Interface edits to a minibinder against a DUF4864 domain-containing protein

Target, a DUF4864 domain-containing protein from unclassified Paracoccaceae: MRWFIGFLMLATATFADVKDEVQTTIASQLDAFLQDDFARAFEYASPSIQRMFRNSDNFGMMVQRGYPMVWRSAKSRFLEFAQDQRGPYQLIEITDSDGRIHTLRYDMIETPAGWRIRGVQVLPGTAFSS

Starting binder: MMSEEEKEKKRKKLSKAFIKLGKKMSNIILAYSGNEDTMSEETKEEILQYFDNLLEERKKLVKEEKKL

Backbone model:
């Protein structure tokens, strides 16, 4: 064994690694809503959202009534993952239970516990029946 | 006594109100989160109080929905 490097794996997060974690976080929250597991869905929300809603029931009921395509997503497809002045964001196409297609913007924030959802906006656009 | 047609019309009106309220909440969440580090504690408290009022408005809409 002439040369043996004690190999330290470089544990740097790449853009692709961040994108994968962000998409897993969003998918996990969508799954929690499908199960009406508002406590689990609330854990994926940012600390600011958690403070503002105070509890998972308030949060879950707001999503259930105000964002029914998020509460009951029949299909979802990740679009662009990018960054702007507000930070990292993921565009997502959600097909609701009526077959209507919505484009949403998920603003993301990194916390000591991992990536969390900082805000969600339904983007204006052309609705397509699936 | 309200007909089924009148109840359905009111359900659709309430659905629109819930969506509008959720949009208001989302806009405040983004503004609060984007400026949290630069706000005074007094300003944060005022925004949180306004958000509590929106949560109360949602409770009123739920109450109206249950009457149907």
């Amino acid at each position: 064994m002439r040369w043996f490097i004690g190999f330290l794996m470089l544990a740097t997060a790449t853009f692709a690694d961040v994108k994968d974690e962000v998409q897993t976080t969003i998918a996990s929250q969508l799954d929690a809503f499908l199960q009406d597991d508002f406590a689990r869905a609330f854990e994926y929300a940012s600390p600011s959202i958690q403070r503002m809603f105070r509890n998972s029931d308030n949060f879950g009921m707001m999503v259930q009534r105000g964002y029914p395509m998020v509460w009951r997503s029949a299909k979802s497809r990740f679009l662009e993952f990018a960054q702007d002045q507000r930070g990292p964001y993921q565009l997502i196409e959600i097909t609701d239970s009526d077959g209507r297609i919505h484009t949403l913007r998920y603003d993301m924030i990194e916390t000591p516990a991992g990536w969390r959802i900082r805000g969600v906006q339904v983007l204006p656009g052309t609705a397509f029946s699936s | 006594m309200m007909s089924e047609e009148e109840k359905e019309k009111k359900r659709k009106k309430l659905s629109k109100a819930f969506i509008k309220l959720g949009k208001k909440m989302s806009n405040i969440i983004l503004a609060y989160s984007g400026n949290e580090d630069t706000m005074s504690e007094e300003t944060k408290e005022e925004i949180l109080q306004y958000f509590d009022n929106l949560l109360e408005e949602r409770k009123k809409l739920v109450k109206e929905e249950k009457k149907l």

All complex structures and binding effects described here were predicted by computation, not measured.

Trial 1. Editing the starting binder with p.Ser33Asp/p.Phe51Met sharply decreased predicted affinity. Binder Ser33, in helix 1, had hydrogen-bonded to target Arg118, while binder Phe51, in helix 2, had rested against target Met52 and Phe53. The variant could not be placed reliably on the target, leaving no new contacts to explain the loss.

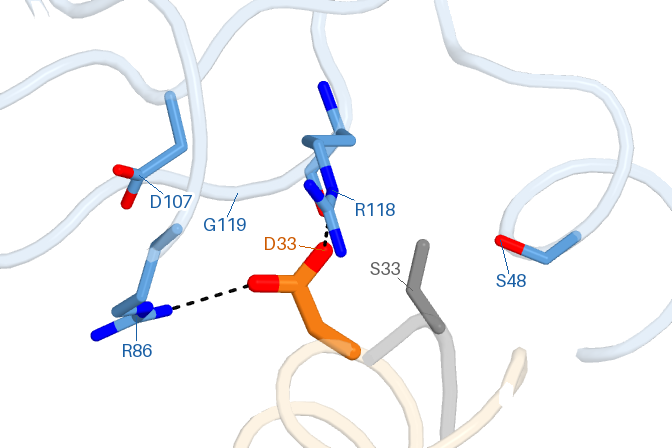
The p.Ser33Asp site, with the old side chain gray, the new one orange, and target residues including Ser48 and Arg118 blue. These views use one predicted model apiece and draw its polar contacts as dashes; the text counts only contacts that most of the models share.

Trial 2. On its own, p.Ser33Asp decreased predicted affinity. The aspartate formed a salt bridge with target Arg118 and a hydrogen bond with target Ser48. However, binder Leu30 lost target Asp107 and Gly119, and binder Tyr32 lost target Ser48. The charge pair probably did not repay the disturbed packing.

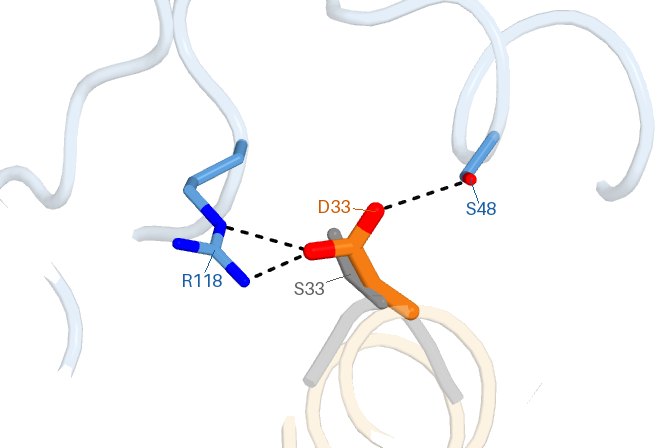
Edit p.Ser33Asp beside target Ser48 and Arg118.

Trial 3. With p.Ile29Val, predicted affinity increased, and this variant became the parent sequence. The helix 1 isoleucine had touched target Ile49, Met52 and Phe53; valine kept Ile49 and Met52. Still branched and hydrophobic but a carbon smaller, it may have fitted this nonpolar patch more comfortably.

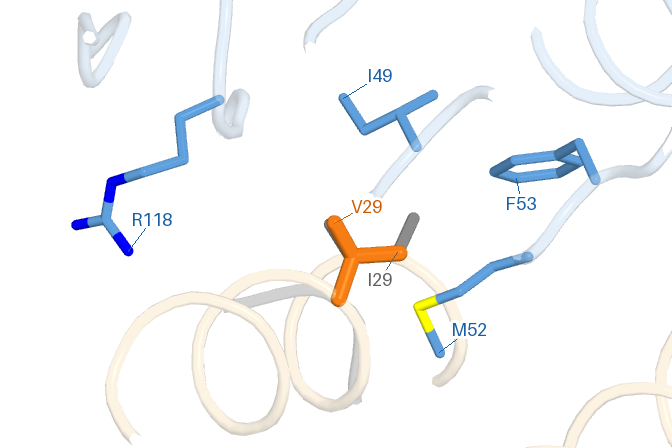
Edit p.Ile29Val with target Ile49, Met52 and Phe53.

Trial 4. The pair p.Ser26Ala/p.Val29Ile decreased predicted affinity. In helix 1, binder Ala26 still touched target Tyr67 but lacked serine's hydrogen bonds to that residue and the target Val120 backbone. Binder Ile29 regained target Phe53. Since this reversed the previous improvement, the cost of losing the hydroxyl remained uncertain.

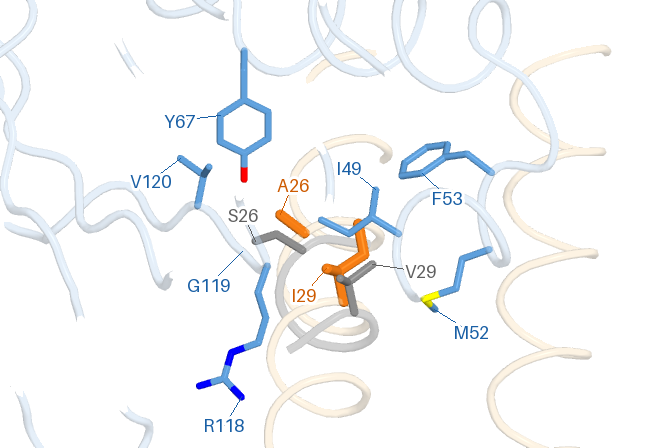
Edits p.Ser26Ala/p.Val29Ile with target Ile49, Phe53, Tyr67 and Val120.

Trial 5. After p.Leu30Phe/p.Lys59Ala, predicted affinity decreased. Binder Leu30, in helix 1, had lain against target Asp107, Gly119 and Gln121. Phenylalanine kept only Gln121 of these and engaged target loop residue Arg86. Binder position 59 had no lasting contact before or after, making the bulky ring the likelier, though unisolated, cause.

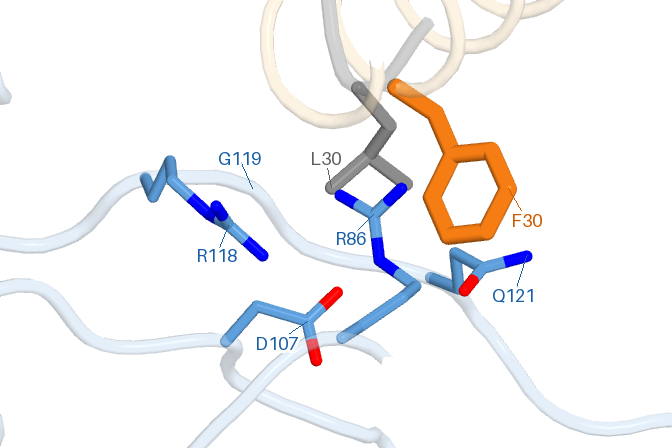
Edit p.Leu30Phe among target Arg86, Asp107, Gly119 and Gln121.

Trial 6. The helix 1 edits p.Met25Phe/p.Ile28Leu brought a large decrease in predicted affinity. Binder position 25 met target Phe53 and Met62 with either side chain, and position 28 still only grazed target Met52. The contacts did not explain the loss, although a rigid ring may have fitted less well than flexible methionine.

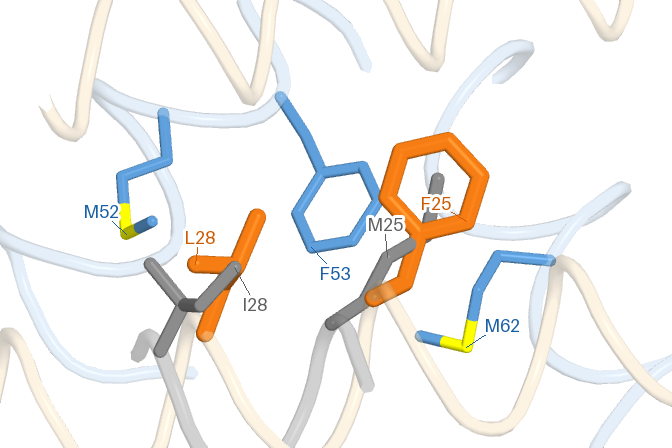
Edits p.Met25Phe/p.Ile28Leu with target Met52, Phe53 and Met62.

Trial 7. Reversing a helix 1 charge with p.Glu36Lys decreased predicted affinity. The glutamate had hydrogen-bonded to target Ser48 and formed a salt bridge with target Arg51, whereas lysine merely brushed that serine. The positive arginine apparently favored an acidic partner.

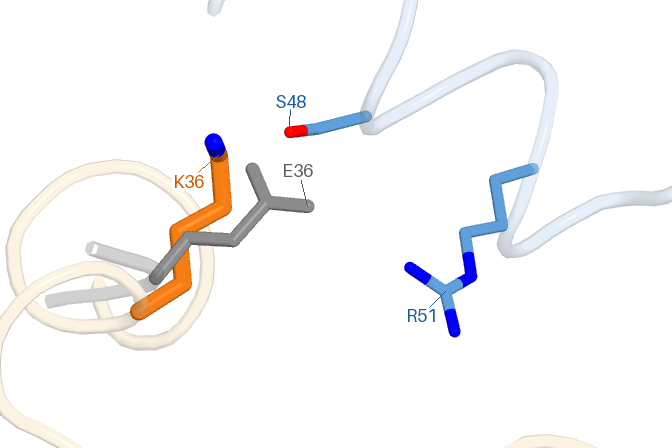
Edit p.Glu36Lys beside target Ser48 and Arg51.

Trial 8. In helix 2, p.Leu48Ala decreased predicted affinity. Leucine had leaned on target Met52, while alanine made no lasting contact. Binder Leu55 also lost target Phe53, and binder Arg58 lost target Met62, suggesting that the larger side chain helped seat the rest of the helix.

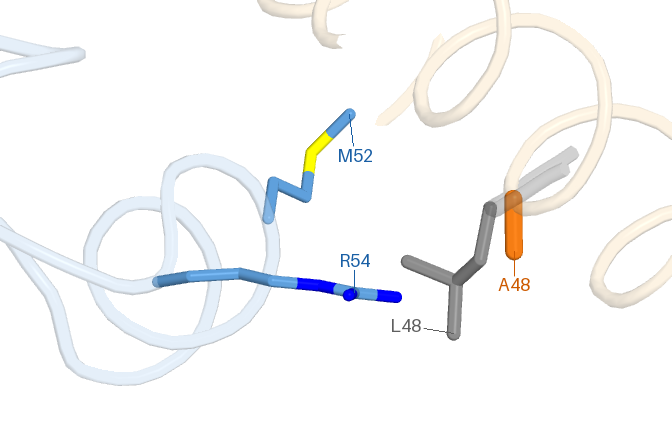
Edit p.Leu48Ala with target Met52 and Arg54.

Trial 9. With p.Val29Ala/p.Asp52Glu, predicted affinity decreased greatly. Binder Ala29 only skimmed target Ile49 and Met52, where valine had packed, while binder Glu52 in helix 2 preserved the salt bridge to target Arg54. Lost hydrophobic contact seemed the more plausible cause, though the longer acid could have contributed.

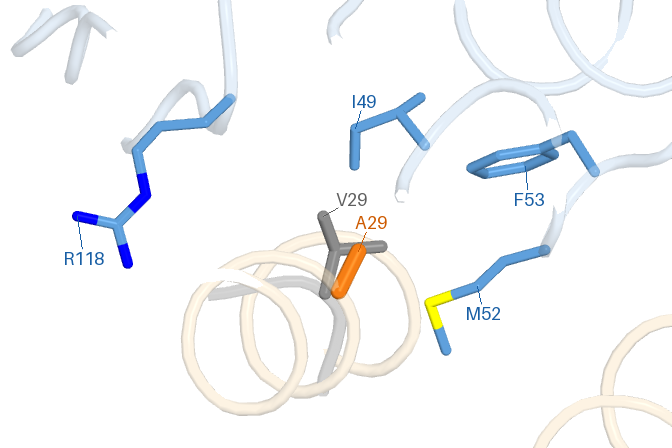
Edit p.Val29Ala with target Ile49, Met52 and Phe53.

Trial 10. Combining p.Ser33Tyr/p.Phe51Val sharply decreased predicted affinity. Binder Ser33 had touched target Arg118; tyrosine also reached target Arg86, Asp107, Gly119 and Gln121. But the binder shifted: its Phe18 left target Arg65, its Ser26 lost its hydrogen bonds, and its shorter Val51 missed target Phe53. The added contacts apparently could not offset these losses.

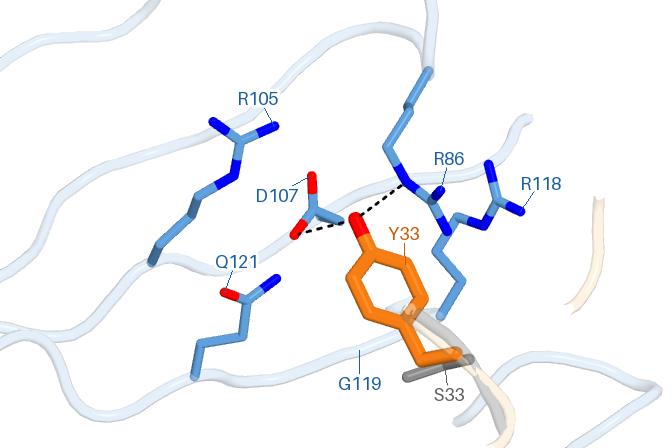
Edit p.Ser33Tyr near target Arg86, Asp107 and Arg118, with the old binder overlaid on the new pose.

Trial 11. The pair p.Gly34Val/p.Phe51Met increased predicted affinity, and both edits entered the parent sequence. In helix 1, binder Val34 grazed target Arg86, whereas glycine had grazed target Arg118. Binder Met51 retained target Met52 and Phe53. The binder shifted, bringing its Leu21 and Met25 onto target Met61 while its Ser26 lost its hydrogen bonds. Replacing glycine may have steadied the helix, or methionine may have eased packing; neither edit was tested alone.

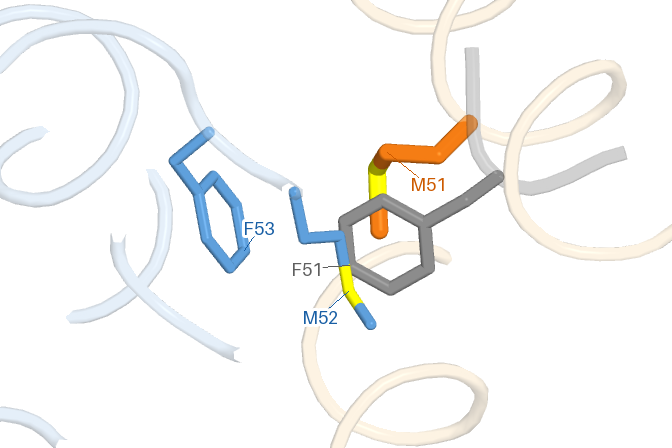
Edit p.Phe51Met beside target Met52 and Phe53.

Trial 12. Introducing p.Met51Lys caused a large decrease in predicted affinity. Methionine had covered target Met52 and Phe53, and no dependable binding arrangement emerged for the lysine variant. Despite its similar length and flexibility, lysine probably paid heavily for bringing a charge to this hydrophobic surface.

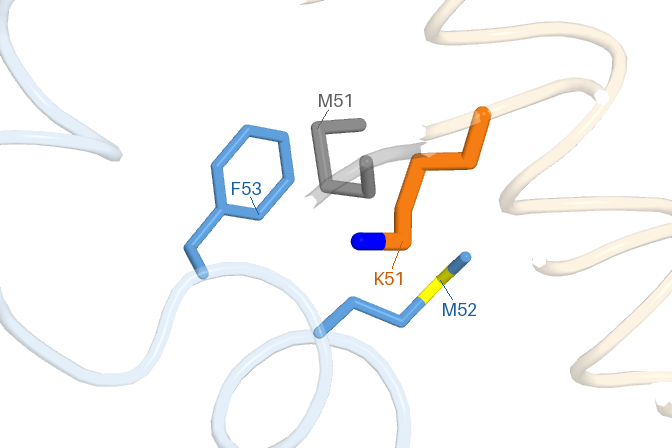
Edit p.Met51Lys beside target Met52 and Phe53.

Trial 13. Following p.Ser33Asp/p.Tyr50Arg, predicted affinity decreased. Where binder Ser33 had made only glancing contacts, aspartate again bonded to target Ser48 and Arg118. The binder moved, and its Leu21 and Met25 left target Met61. Binder position 50, in helix 2, had no stable contact either way. As in trial 2, the new salt bridge came with lost packing elsewhere.

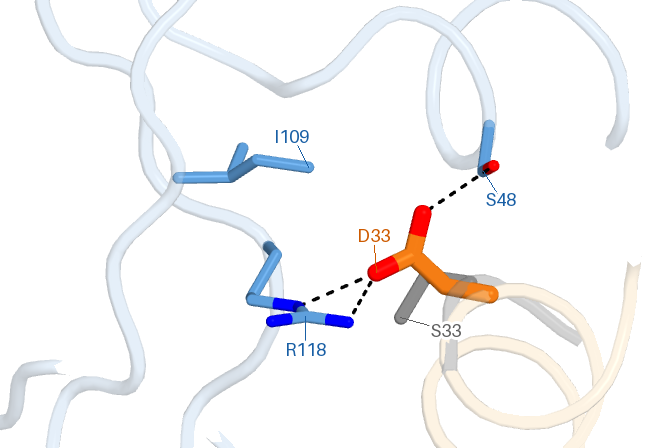
Edit p.Ser33Asp near target Ser48, Ile109 and Arg118, with the old binder overlaid on the new pose.

Trial 14. The edit p.Asp37Ser left predicted affinity about the same and was not kept. The helix 1 aspartate had formed a salt bridge with target Arg118, whereas serine made no lasting contact. That bridge may have contributed little, or a new hydrogen bond from the binder Ser33 backbone to the same arginine may have compensated.

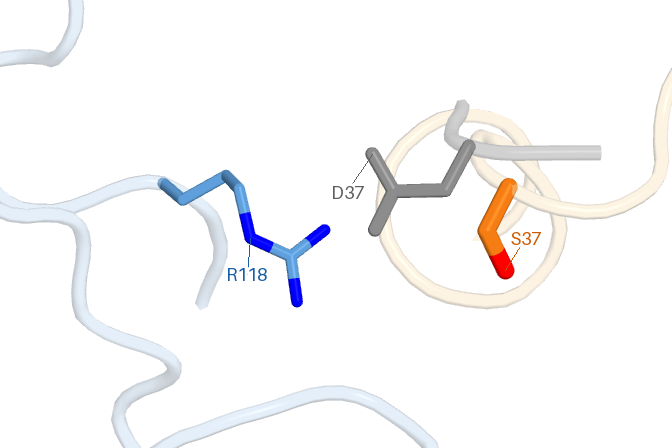
Edit p.Asp37Ser with target Arg118.

Trial 15. In helix 2, p.Arg58Phe increased predicted affinity and joined the parent sequence. Arginine had touched target Asp57, Asn58 and Met61, hydrogen-bonding to the asparagine. Phenylalanine instead lay against target Met61, Met62 and Arg65, whose long side chains plausibly suited an aromatic ring. As the binder resettled, its Leu21 and Met25 left target Met61, its Ser26 regained the hydrogen bond to target Tyr67, and its Leu30 gained target Arg86 and Asp107.

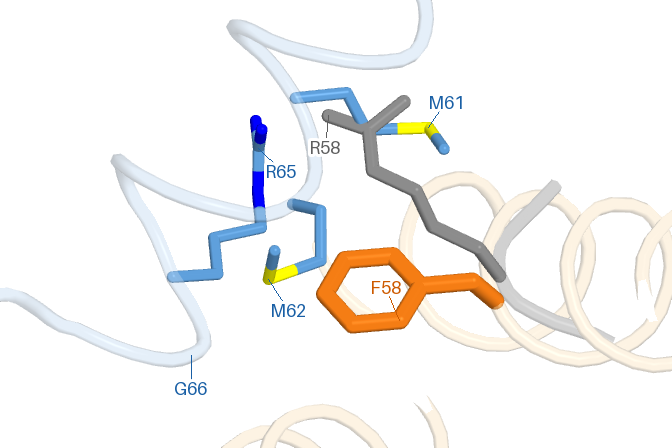
Edit p.Arg58Phe near target Met61, Met62 and Arg65, with the old binder overlaid on the new pose.

Trial 16. With p.Tyr32Thr, predicted affinity was essentially unchanged, so the parent sequence stood. The helix 1 tyrosine had contacted target Ser48 and Met52, and threonine retained the methionine. An aromatic ring seemed dispensable here.

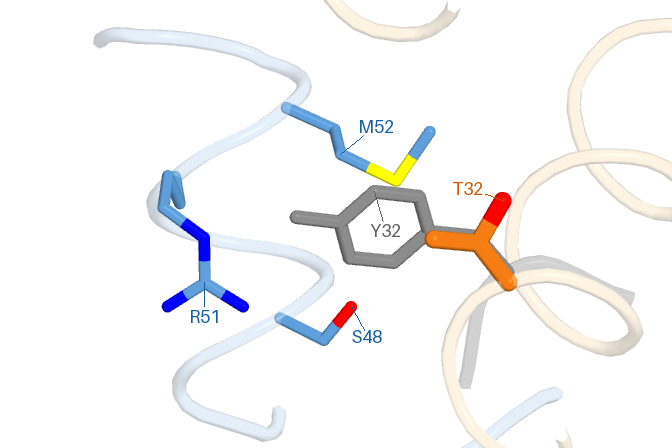
Edit p.Tyr32Thr with target Ser48, Arg51 and Met52.

Trial 17. In helix 1, p.Gly22Ser made no appreciable difference to predicted affinity and was not adopted. Glycine had scarcely reached target Met62 and Tyr67; serine sat against them and target Gly66. Packing lost by binder Met25, Ser26 and Val29 may have cancelled the gain.

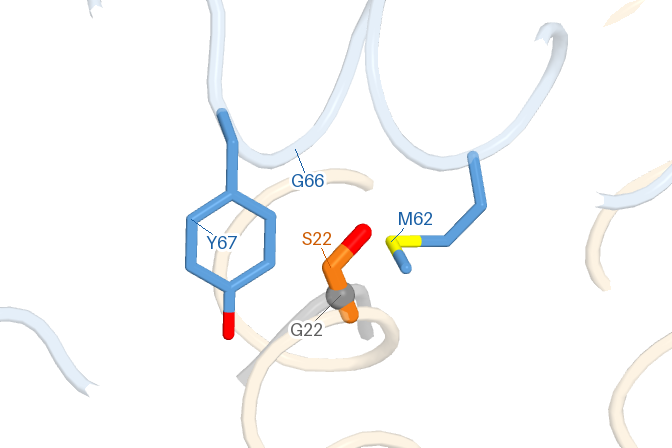
Edit p.Gly22Ser among target Met62, Gly66 and Tyr67.

Trial 18. Together, p.Leu30Phe/p.Glu36Leu greatly decreased predicted affinity. Binder Leu30 had contacted target Arg86, Asp107 and Gln121, and binder Glu36 had bonded to target Ser48 and Arg51. No trustworthy pose was obtained. The result echoed trials 5 and 7, but the effects of adding the ring and removing the acid could not be separated.

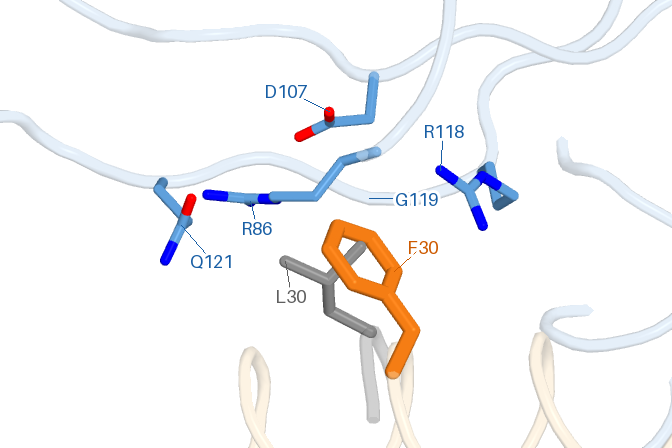
Edit p.Leu30Phe with target Arg86, Asp107 and Gln121.

The best design came from trial 15 and carried p.Ile29Val/p.Gly34Val/p.Phe51Met/p.Arg58Phe. Its interface was confidently modelled, and its predicted affinity was far above that of the starting binder.

Final binder: MMSEEEKEKKRKKLSKAFIKLGKKMSNIVLAYSVNEDTMSEETKEEILQYMDNLLEEFKKLVKEEKKL

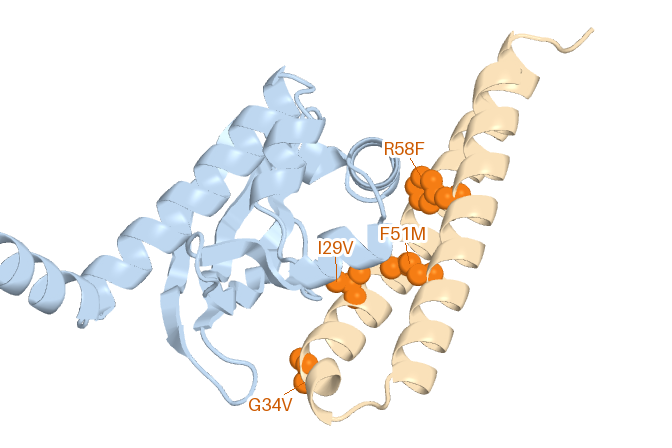
The whole final complex, with the target pale blue, the binder pale orange and side chains that differ from the start as orange spheres.

Overall, the predictions favored well-sized hydrophobic side chains over target Ile49, Met52 and Phe53. On the binder, that meant valine rather than isoleucine or, probably, alanine at 29, leucine at 48, and methionine or phenylalanine at 51. Binder Phe58 extended this nonpolar face across target Met61, Met62 and Arg65. Binder Met25, Leu30 and Val34 also appeared suitable, although that evidence came only from paired edits.

Among polar contacts, the predictions most clearly favored an acid at binder position 36, facing target Ser48 and Arg51. A small, neutral serine suited binder position 33 beside target Arg118. Binder Ser26 and Asp52 bonded to target Tyr67 and Arg54 respectively, but their individual worth was not established. Binder positions 22, 32 and 37 tolerated small polar replacements.

The predictions argued against lysine at binder positions 36 and 51, aspartate at 33 and alanine at 48. Less certainly, they disfavored valine at 51 and aromatic rings at 25, 30 and 33. A new salt bridge or a broader contact was no guarantee of higher predicted affinity when packing elsewhere gave way.